# Reading an antibody interface with a Propionibacterium cupin

The target is a cupin domain protein from Propionibacterium: MGDGQTTRTENVVRTGIVAELPLVAESIVSRILVDNDLLQVTQFTFGAGQTLSEHTSSRAAVVQVLEGELVFRLNGEDNLLRAGDCLYMAPDTPHSVRAETDCRMALVLVDPQG

The starting design is an antibody Fv: VH: QVQLQESGPGLVKPSETLSLTCTVSGFTHIDDEDHWVRQAPGKGLEWLGVINFFGQTRYNTPFTSRLTISVDTSKNQFSLKLSSVTAADTAVYYCARASSRAFEHWGQGTLVTVSS VL: EIVLTQSPDFQSVTPKEKVTITCRASQSVGSSLHWYQQKPDQSPKLLIKHANQLVSGIPSRFSGSGSGTDFTLTINSLEAEDAATYYCQQSYSRPLTFGQGTKLEIK

Co-folded model of the target and the binder:
Amino acid sequence: MGDGQTTRTENVVRTGIVAELPLVAESIVSRILVDNDLLQVTQFTFGAGQTLSEHTSSRAAVVQVLEGELVFRLNGEDNLLRAGDCLYMAPDTPHSVRAETDCRMALVLVDPQG
Amino acid sequence: QVQLQESGPGLVKPSETLSLTCTVSGFTHIDDEDHWVRQAPGKGLEWLGVINFFGQTRYNTPFTSRLTISVDTSKNQFSLKLSSVTAADTAVYYCARASSRAFEHWGQGTLVTVSS
Amino acid sequence: EIVLTQSPDFQSVTPKEKVTITCRASQSVGSSLHWYQQKPDQSPKLLIKHANQLVSGIPSRFSGSGSGTDFTLTINSLEAEDAATYYCQQSYSRPLTFGQGTKLEIK
């Protein structure tokens, strides 16, 4: 049974994610936590040095760094984010990501059509 | 600019596995979702399942035991395998890409006939 | 799962007339309802997304309205090329579902 699939009117509580989504060296690992027609919440771990090459999203995106340090390159500028830092990306913003340390982040993708 | 095209055998024997590939050209957003939809002759559209950029899948309930959707990003392809087919699986199969939750791009469709 | 019921199943219409097709959802889908046109031997084509947003390249005679459970596709001044089957589709929850279709023919 897939997890996280609900309607936008249903409450979801997810606990214990750190234990369920471990850091794996030289890897990027992810798990969807919430998935409905309004938004999707996914948590990632990155081994130090791992990258996601440049890509875009048709949805608006919020990134929250939970552990470690990540560099987000957007609009030609590098932005170092540490635990507690937040990034908003408008739809269709090209970006790439590089983990400076082992790190964990949450990604929220929001459908701009509400 | 995004184009999808289905390929695979048009005739499959009962109890065997139906296997199709969709080749995608054009750029891909991280939140794009790729779907399989089918249409039995003279009937309406039936959603089969979806795969996202990260390879995560969801299947329509009647197909959970028989359907596998997978992606090969090196070839810009995603695929469908439907096992243990019967005559009821005869249909035109479409691959489609959804952006913002609507199917904006469709392949041309390929008829698969299940016949003994 | 959410059932979408279209009305009518079939309609024979005269060119230049206004055509209205309805889609009723078994529970609220908000604005997460989309409309497709499918001509014989062709793949579906998206016309209207999110209830009322006309897709780029689709003629302005097509429009959509509604929210919640009751939705309408309107074709103002029908043209011969509009002979097709029309489907609504909800994306509010999985499994994604389609209406049974409405076939329009030209008299």
């Amino acid at each position: 049974m897939g997890d996280g699939q609900t309607t936008r009117t249903e409450n979801v509580v997810r606990t214990g994610i750190v234990a369920e989504l471990p850091l794996v060296a030289e890897s990027i690992v992810s798990r969807i936590l919430v998935d409905n027609d309004l938004l999707q919440v996914t948590q990632f771990t990155f081994g130090a040095g791992q990258t996601l090459s440049e890509h875009t999203s048709s949805r608006a995106a919020v990134v929250q760094v939970l552990e470690g340090e990540l560099v987000f390159r957007l609009n030609g500028e590098d932005n170092l984010l540490r635990a507690g830092d937040c990034l908003y990306m408008a739809p269709d913003t090209p970006h790439s990501v590089r983990a400076e340390t082992d790190c964990r982040m949450a990604l929220v993708l929001v459908d701009p059509q509400g | 600019q995004v184009q999808l095209q289905e390929s695979g055998p048009g005739l499959v024997k009962p109890s065997e596995t139906l296997s199709l590939t969709c080749t995608v050209s054009g750029f891909t957003h991280i939140d794009d979702e790729d779907h399989w939809v089918r249409q039995a002759p003279g009937k309406g559209l039936e959603w089969l399942g979806v795969i996202n950029f990260f390879g995560q899948t969801r299947y329509n309930t009647p197909f959970t035991s028989r359907l596998t959707i997978s992606v090969d990003t090196s070839k810009n392809q995603f695929s469908l395998k439907l096992s243990s087919v019967t005559a009821a699986d005869t249909a035109v199969y479409y691959c489609a890409r959804a952006s913002s939750r609507a199917f904006e791009h469709w392949g041309q469709g390929t008829l698969v006939t299940v016949s003994s | 799962e959410i059932v979408l019921t279209q009305s009518p199943d079939f309609q024979s219409v005269t060119p230049k007339e206004k055509v209205t097709i309805t889609c009723r959802a078994s529970q609220s889908v908000g604005s997460s309802l989309h409309w497709y046109q499918q001509k014989p031997d062709q793949s579906p084509k998206l016309l209207i997304k999110h209830a009322n947003q006309l897709v780029s390249g689709i003629p302005s005679r097509f429009s959509g309205s509604g929210s919640g459970t009751d939705f309408t596709l309107t074709i103002n001044s029908l043209e011969a090329e509009d002979a097709a089957t029309y489907y609504c589709q909800q994306s509010y929850s999985r499994p994604l579902t389609f209406g049974q279709g409405t076939k329009l023919e030209i008299k």

The site spans strands and loops of the target. CDR-H1 lies along target residues H55 to R59, CDR-H2 meets the hydrophobic target residues I32 and F44, and CDR-H3 and VL gather around acidic target D35 and D37. CDR-L3 also reaches the target's N-terminal segment.

Numbering is sequential along each chain, and binder residues are marked VH or VL. All structures and binding outcomes here are computational estimates, and none has been measured. The starting design is the first running best.

## 1. VH I30N

VH I30 rests against target H55 and S57 and shares a backbone hydrogen bond with target T56. What happens with asparagine in its place?

The mutant ranks lower, and its pose is uncertain. Asparagine is similar in size but polar, so it probably fills this spot less well than an aliphatic side chain.

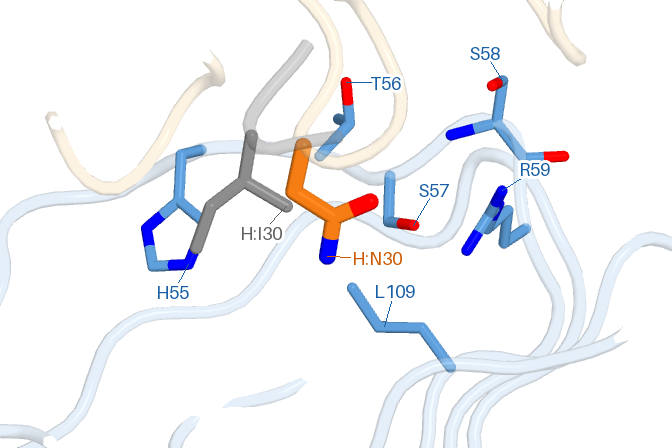
VH I30N near target H55, T56 and S57, with the old side chain gray, the new one orange and target residues blue. The close-ups each come from a single predicted structure, whose polar contacts are dashed; the discussion ignores those that don't recur across predictions.

## 2. VL S32N

In CDR-L1, VL S32 hydrogen-bonds to target D37. How does asparagine, another hydrogen-bond donor, compare?

It is expected to hurt badly. No reliable pose emerges, but a plausible reading is that the short hydroxyl meets target D37 at a distance the longer amide cannot match.

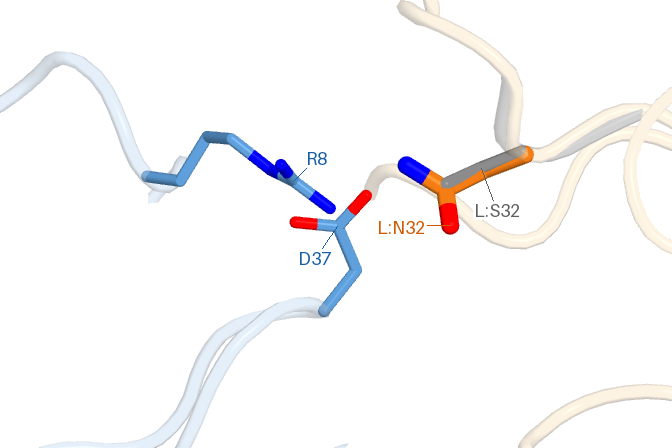
VL S32N beside target R8 and D37.

## 3. VL S32G/P95L

What if VL S32, the partner of target D37, becomes glycine while VL P95, which has no lasting target contact, becomes leucine?

This pair ranks far lower and cannot be placed with confidence. Glycine has no hydroxyl to offer, and losing proline may loosen CDR-L3. Either could be responsible.

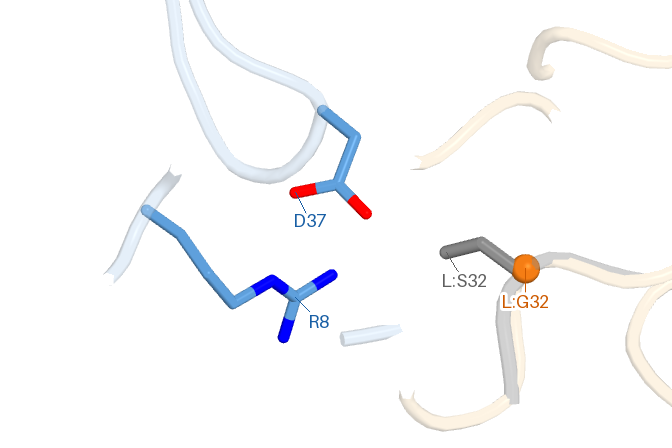
VL S32G beside target R8 and D37.

## 4. VH F54Y / VL S91T

VH F54 leans on target F44, and VL S91 only grazes target D37. What comes of adding a hydroxyl to the first and a methyl group to the second?

The design falls far below the running best. Either addition might crowd its surroundings, though without a dependable pose the contacts cannot explain the drop.

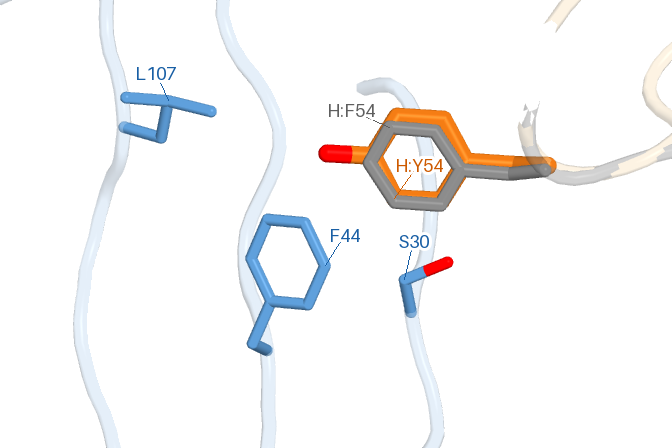
VH F54Y with target S30, F44 and L107.

## 5. VL Y92D

VL Y92 lies against target T7 and R8 and hydrogen-bonds to target T9. How does aspartate fare beside that arginine?

It ranks much lower, with no trustworthy pose. Any attraction between the charges apparently fails to replace the broad surface of the ring.

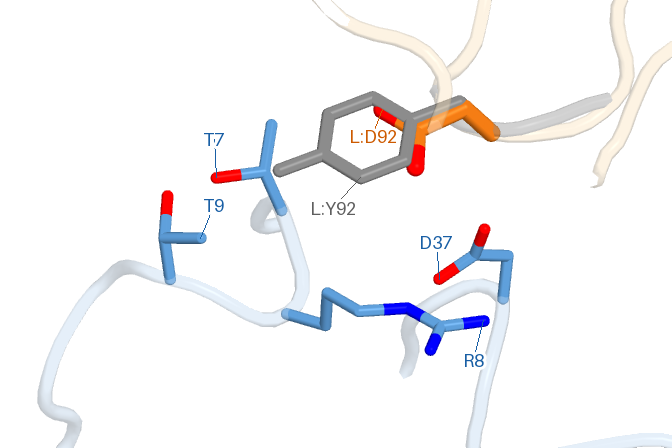
VL Y92D with target T7, R8 and T9.

## 6. VH R101N

VH R101 forms a salt bridge with target D35, bonds to the backbone of target N36 and touches target D37, but sits near positively charged target R59. What does neutral asparagine do here?

The mutation is expected to hurt, and the pose is unresolved. Arginine's reach and salt bridge seem to outweigh any repulsion from target R59.

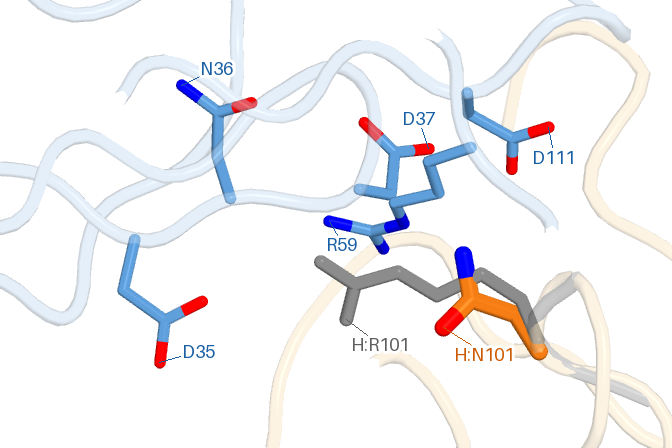
VH R101N among target D35, N36, D37 and R59.

## 7. VH N52F / VL Y92F

VH N52 scarcely reaches target I32, while VL Y92 covers target T7 and R8 and bonds to target T9. What if both become phenylalanine?

The mutant ranks far higher and becomes the running best, so both mutations carry forward. VH F52 now presses on target I32, and VL F92 lies along target T7, R8 and T9 without the hydrogen bond. Nearby, VH F54 gains target L52, and VH Q56 gains target R31 and a bond to the backbone of target I32, while VH R58 stops packing against target Q5. Better hydrophobic burial around CDR-H2 is a likely reason, although neither mutation is tested alone.

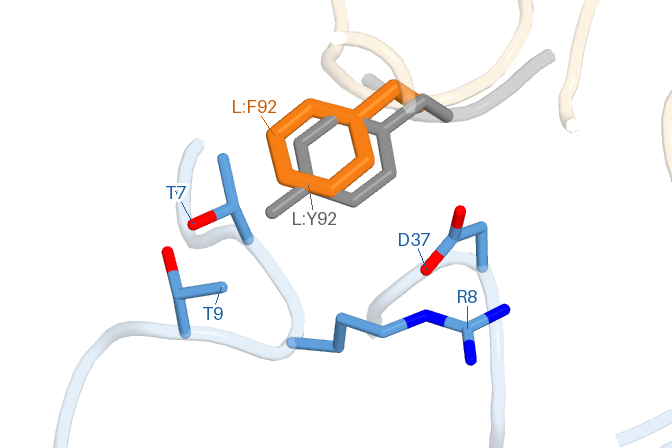
VL Y92F with target T7, R8 and T9.

## 8. VH H29D / VL F92K

VH H29 touches target T56 and S57, and VL F92 spans target T7 to T9. How do aspartate and lysine, respectively, suit these places?

Together they are expected to hurt greatly, and the complex has no clear pose. Like charges may be at work, since the aspartate would lie near target D92 and the lysine near target R8.

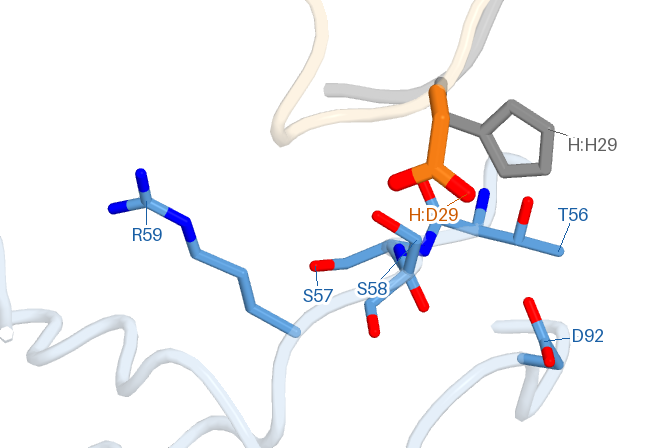
VH H29D near target T56, S57 and D92.

## 9. VH I30Y / VL F92S

VH I30 nestles against target H55, S57 and L109, while VL F92 covers target T7 to T9. What follows when the first gains a ring as tyrosine and the second loses one as serine?

The result ranks far lower. VH Y30 keeps the old contacts and extends to target H95 and L107, whereas VL S92 merely brushes target T6, T7 and D37. The lost VL packing may dominate, or tyrosine may be too bulky despite touching more residues.

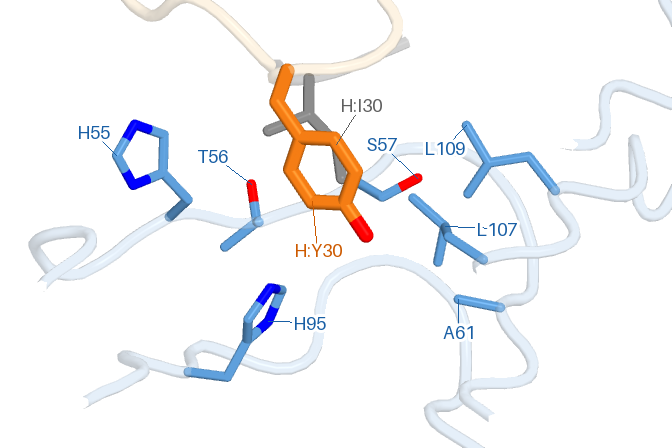
VH I30Y among target H55, H95, L107 and L109.

## 10. VH F52R/F54Y

VH F52 sits on target I32, and VH F54 on target F44 and L52. What is the effect of arginine at the first position and tyrosine at the second?

A steep fall in rank follows, with the pose left uncertain. Both mutations bring polar groups to a hydrophobic patch, where shedding their water is probably costly.

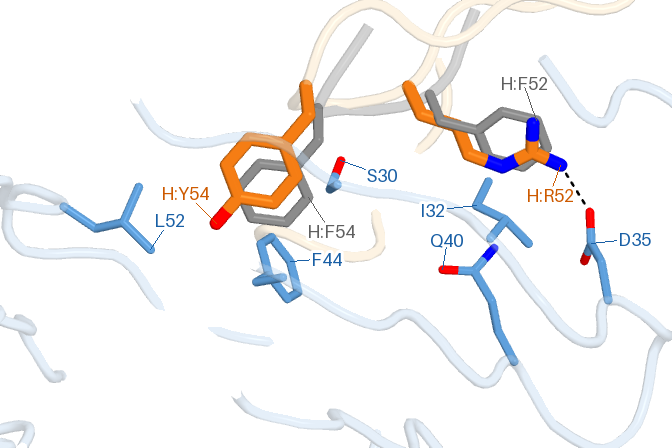
VH F52R/F54Y with target I32, D35, F44 and L52.

## 11. VH S100R

In CDR-H3, VH S100 hydrogen-bonds to target D111. What happens when this small residue becomes arginine?

The mutation is expected to help, and it joins the running best. VH R100 makes a salt bridge with target D111 and lies against both that residue and target Q113. This lone mutation earns the credit, probably by adding charge pairing and contact surface.

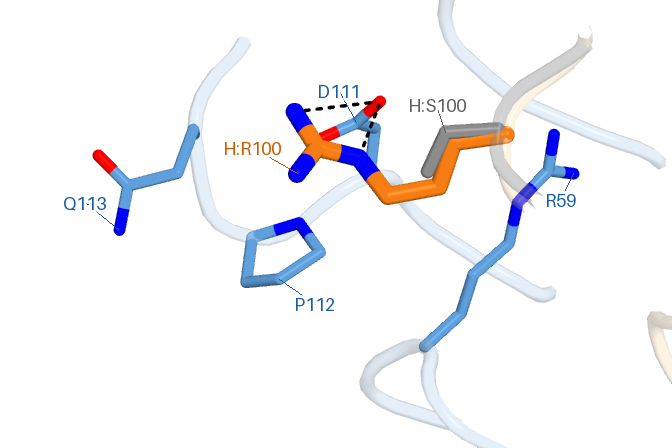
VH S100R near target D111, P112 and Q113.

## 12. VH F52Y / VL R94L

VH F52 contacts target I32, while VL R94 touches target Q5 and pairs with target D35. How do tyrosine and leucine compare with them?

They rank lower. VH Y52 keeps target I32 and adds a hydrogen bond to target D35, while VL L94 keeps target Q5 but loses the salt bridge. A close approach between acidic VH E33 and target D35 also disappears. The neutral hydrogen bond may be a poor trade for the charge pair.

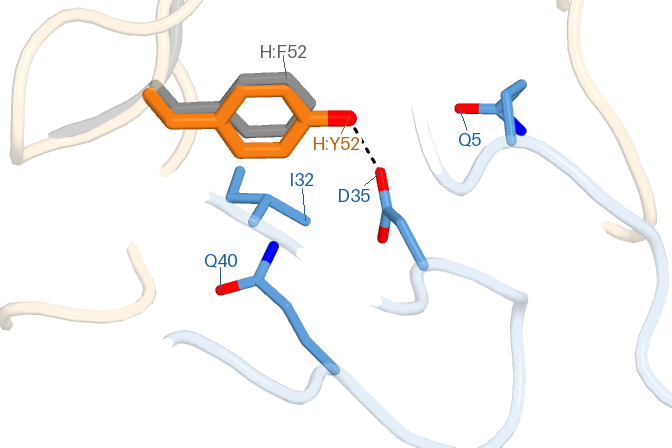
VH F52Y with target Q5, I32 and D35.

## 13. VH F52Y / VL F92Y

VH F52 rests on target I32, and VL F92 on target T7 and R8. What if each ring gains a hydroxyl?

This is expected to hurt. Yet VH Y52 bonds to target D35, VL Y92 bonds to target T9 and touches target D37, and VH R100 reaches target P112. These added contacts do not explain the decline, though the new bonds may not repay the cost of taking hydroxyls out of water.

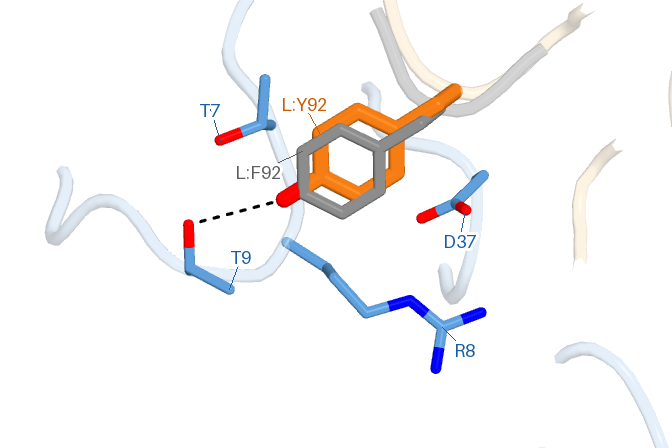
VL F92Y with target T7, R8, T9 and D37.

## 14. VH F27L/F52A

VH F27 meets target T56, and VH F52 meets target I32. Where does the design rank with the smaller leucine and alanine?

It lands far lower. Neither new residue holds a steady target contact, and VH Q56 loses its bond to the backbone of target I32, although VH H29 gains one to target T56. The shorter side chains probably leave gaps that the rings fill.

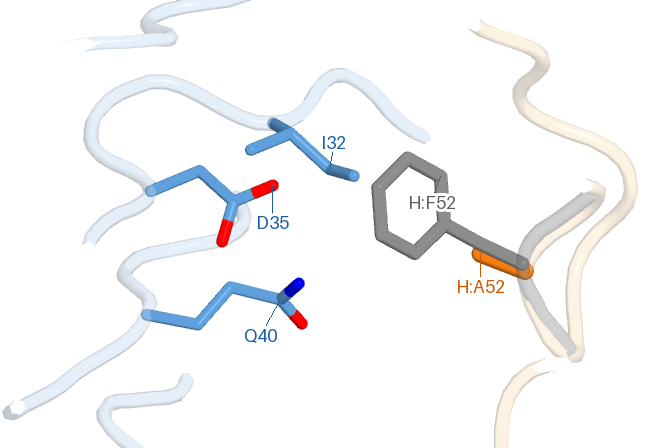
VH F52A near target I32, D35 and Q40.

## 15. VH R58H / VL R94K

In the running best, VH R58 touches target D3 and bonds to its backbone, while VL R94 meets target Q5 and pairs with target D35. How do histidine and lysine serve in their places?

They are expected to hurt considerably, and no convincing pose is found. Lysine keeps the charge, so arginine's reach and forked hydrogen-bonding tip may matter at one or both positions.

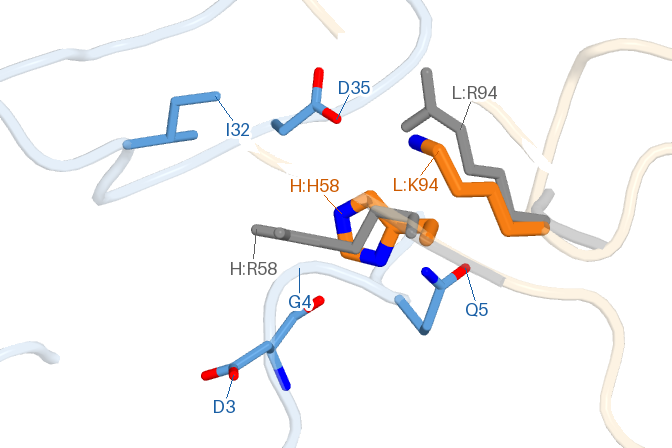
VH R58H / VL R94K with target D3, Q5 and D35.

## 16. VH D31E/R58S

VH D31 hydrogen-bonds to target S57 and S58 and touches target R59, while VH R58 holds the backbone of target D3. What comes of lengthening the acid and shortening the arginine to serine?

The mutant ranks much lower, for reasons the contacts leave unclear. VH E31 keeps the same partners, and VH S58 still bonds to target D3. VL R94 gains a salt bridge with target D3 and VL S32 packs against target D37, while VH H29 loses target S58. Strain in the longer acid is one possibility.

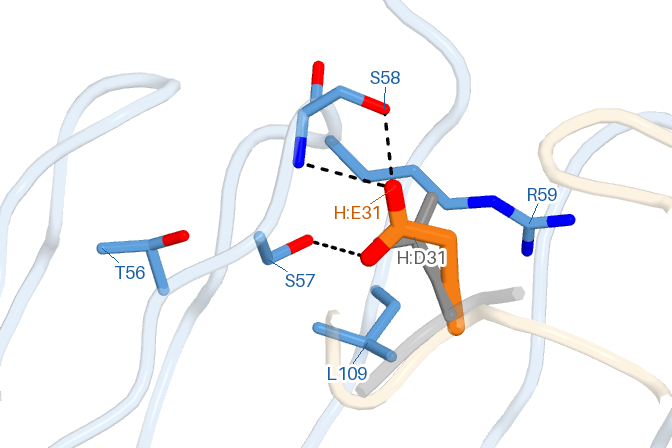
VH D31E beside target S57, S58 and R59.

## 17. VL S93G

VL S93 makes only glancing contact with target T7. What does removing its side chain do?

The rank is essentially unchanged, and the running best keeps serine. Glycine skims target T7 in the same way, suggesting that this side chain contributes little.

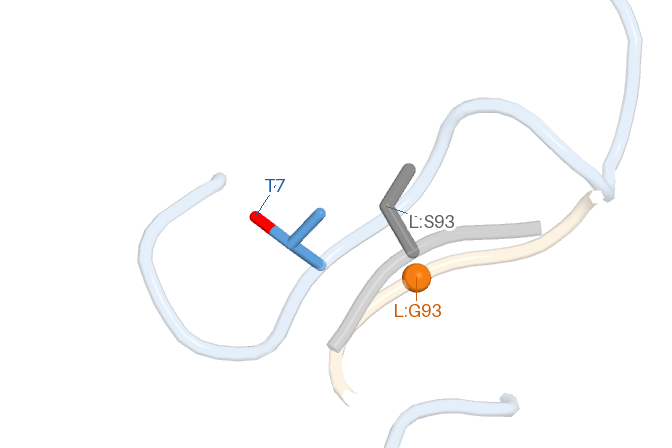
VL S93G beside target T7.

## 18. VH H29R/Q56E

VH H29 lies along target T56 to S58, while VH Q56 touches target R31 and I32 and bonds to the latter's backbone. What happens with arginine and glutamate, respectively?

The pair ranks higher and becomes the running best. VH R29 retains the packing and adds a salt bridge with target D92, and VH E56 preserves the glutamine's contacts. The new bridge is a plausible cause, but a negative charge near target R31 could also help, and the two effects cannot be separated.

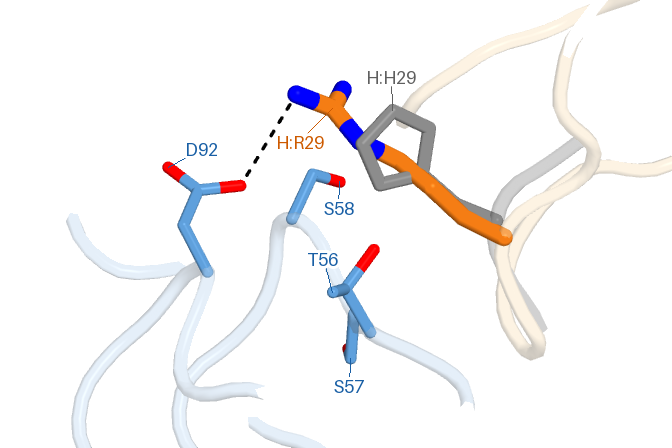
VH H29R with target T56, S57, S58 and D92.

## What the target wants

The overall best design carries VH H29R/N52F/Q56E/S100R and VL Y92F, and it ranks far higher than the start in predicted binding.

Its sequence is: VH: QVQLQESGPGLVKPSETLSLTCTVSGFTRIDDEDHWVRQAPGKGLEWLGVIFFFGETRYNTPFTSRLTISVDTSKNQFSLKLSSVTAADTAVYYCARASRRAFEHWGQGTLVTVSS VL: EIVLTQSPDFQSVTPKEKVTITCRASQSVGSSLHWYQQKPDQSPKLLIKHANQLVSGIPSRFSGSGSGTDFTLTINSLEAEDAATYYCQQSFSRPLTFGQGTKLEIK

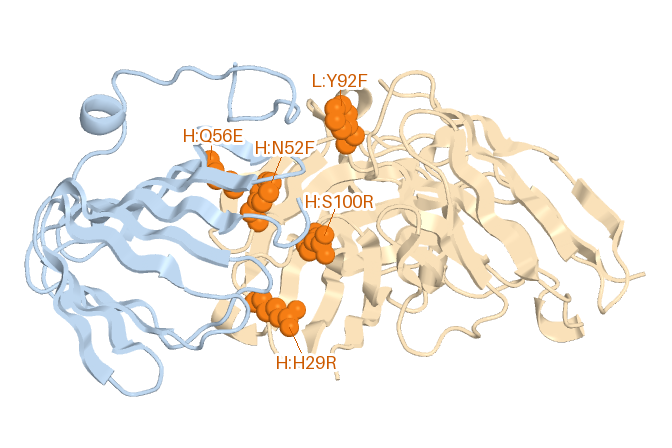
The whole final complex, with the target pale blue, the binder pale orange and side chains that differ from the start as orange spheres.

The predictions favor nonpolar packing: VH F52 on target I32, VH F54 on target F44 and L52, VH I30 against target H55 and L109, and VL F92 along target T7 to T9. They also favor arginines facing the target's acids, with VH R100 at target D111, VH R101 and VL R94 at target D35, VH R29 at target D92, and VH R58 at the backbone of target D3. Short polar side chains complete the interface, with VH D31 at target S57 and S58 and VL S32 at target D37.

Single mutations support the choices at VH 30, 100 and 101 and VL 32, and a ring over aspartate at VL 92. The other preferences rest on paired mutations and are less certain.

In these predictions, it pays to avoid shrinking the contacting rings, giving them hydroxyls or replacing them with charges, and to avoid lengthening the short polar residues or trading away the arginines. An extra hydrogen bond or contact is not enough by itself to raise predicted binding.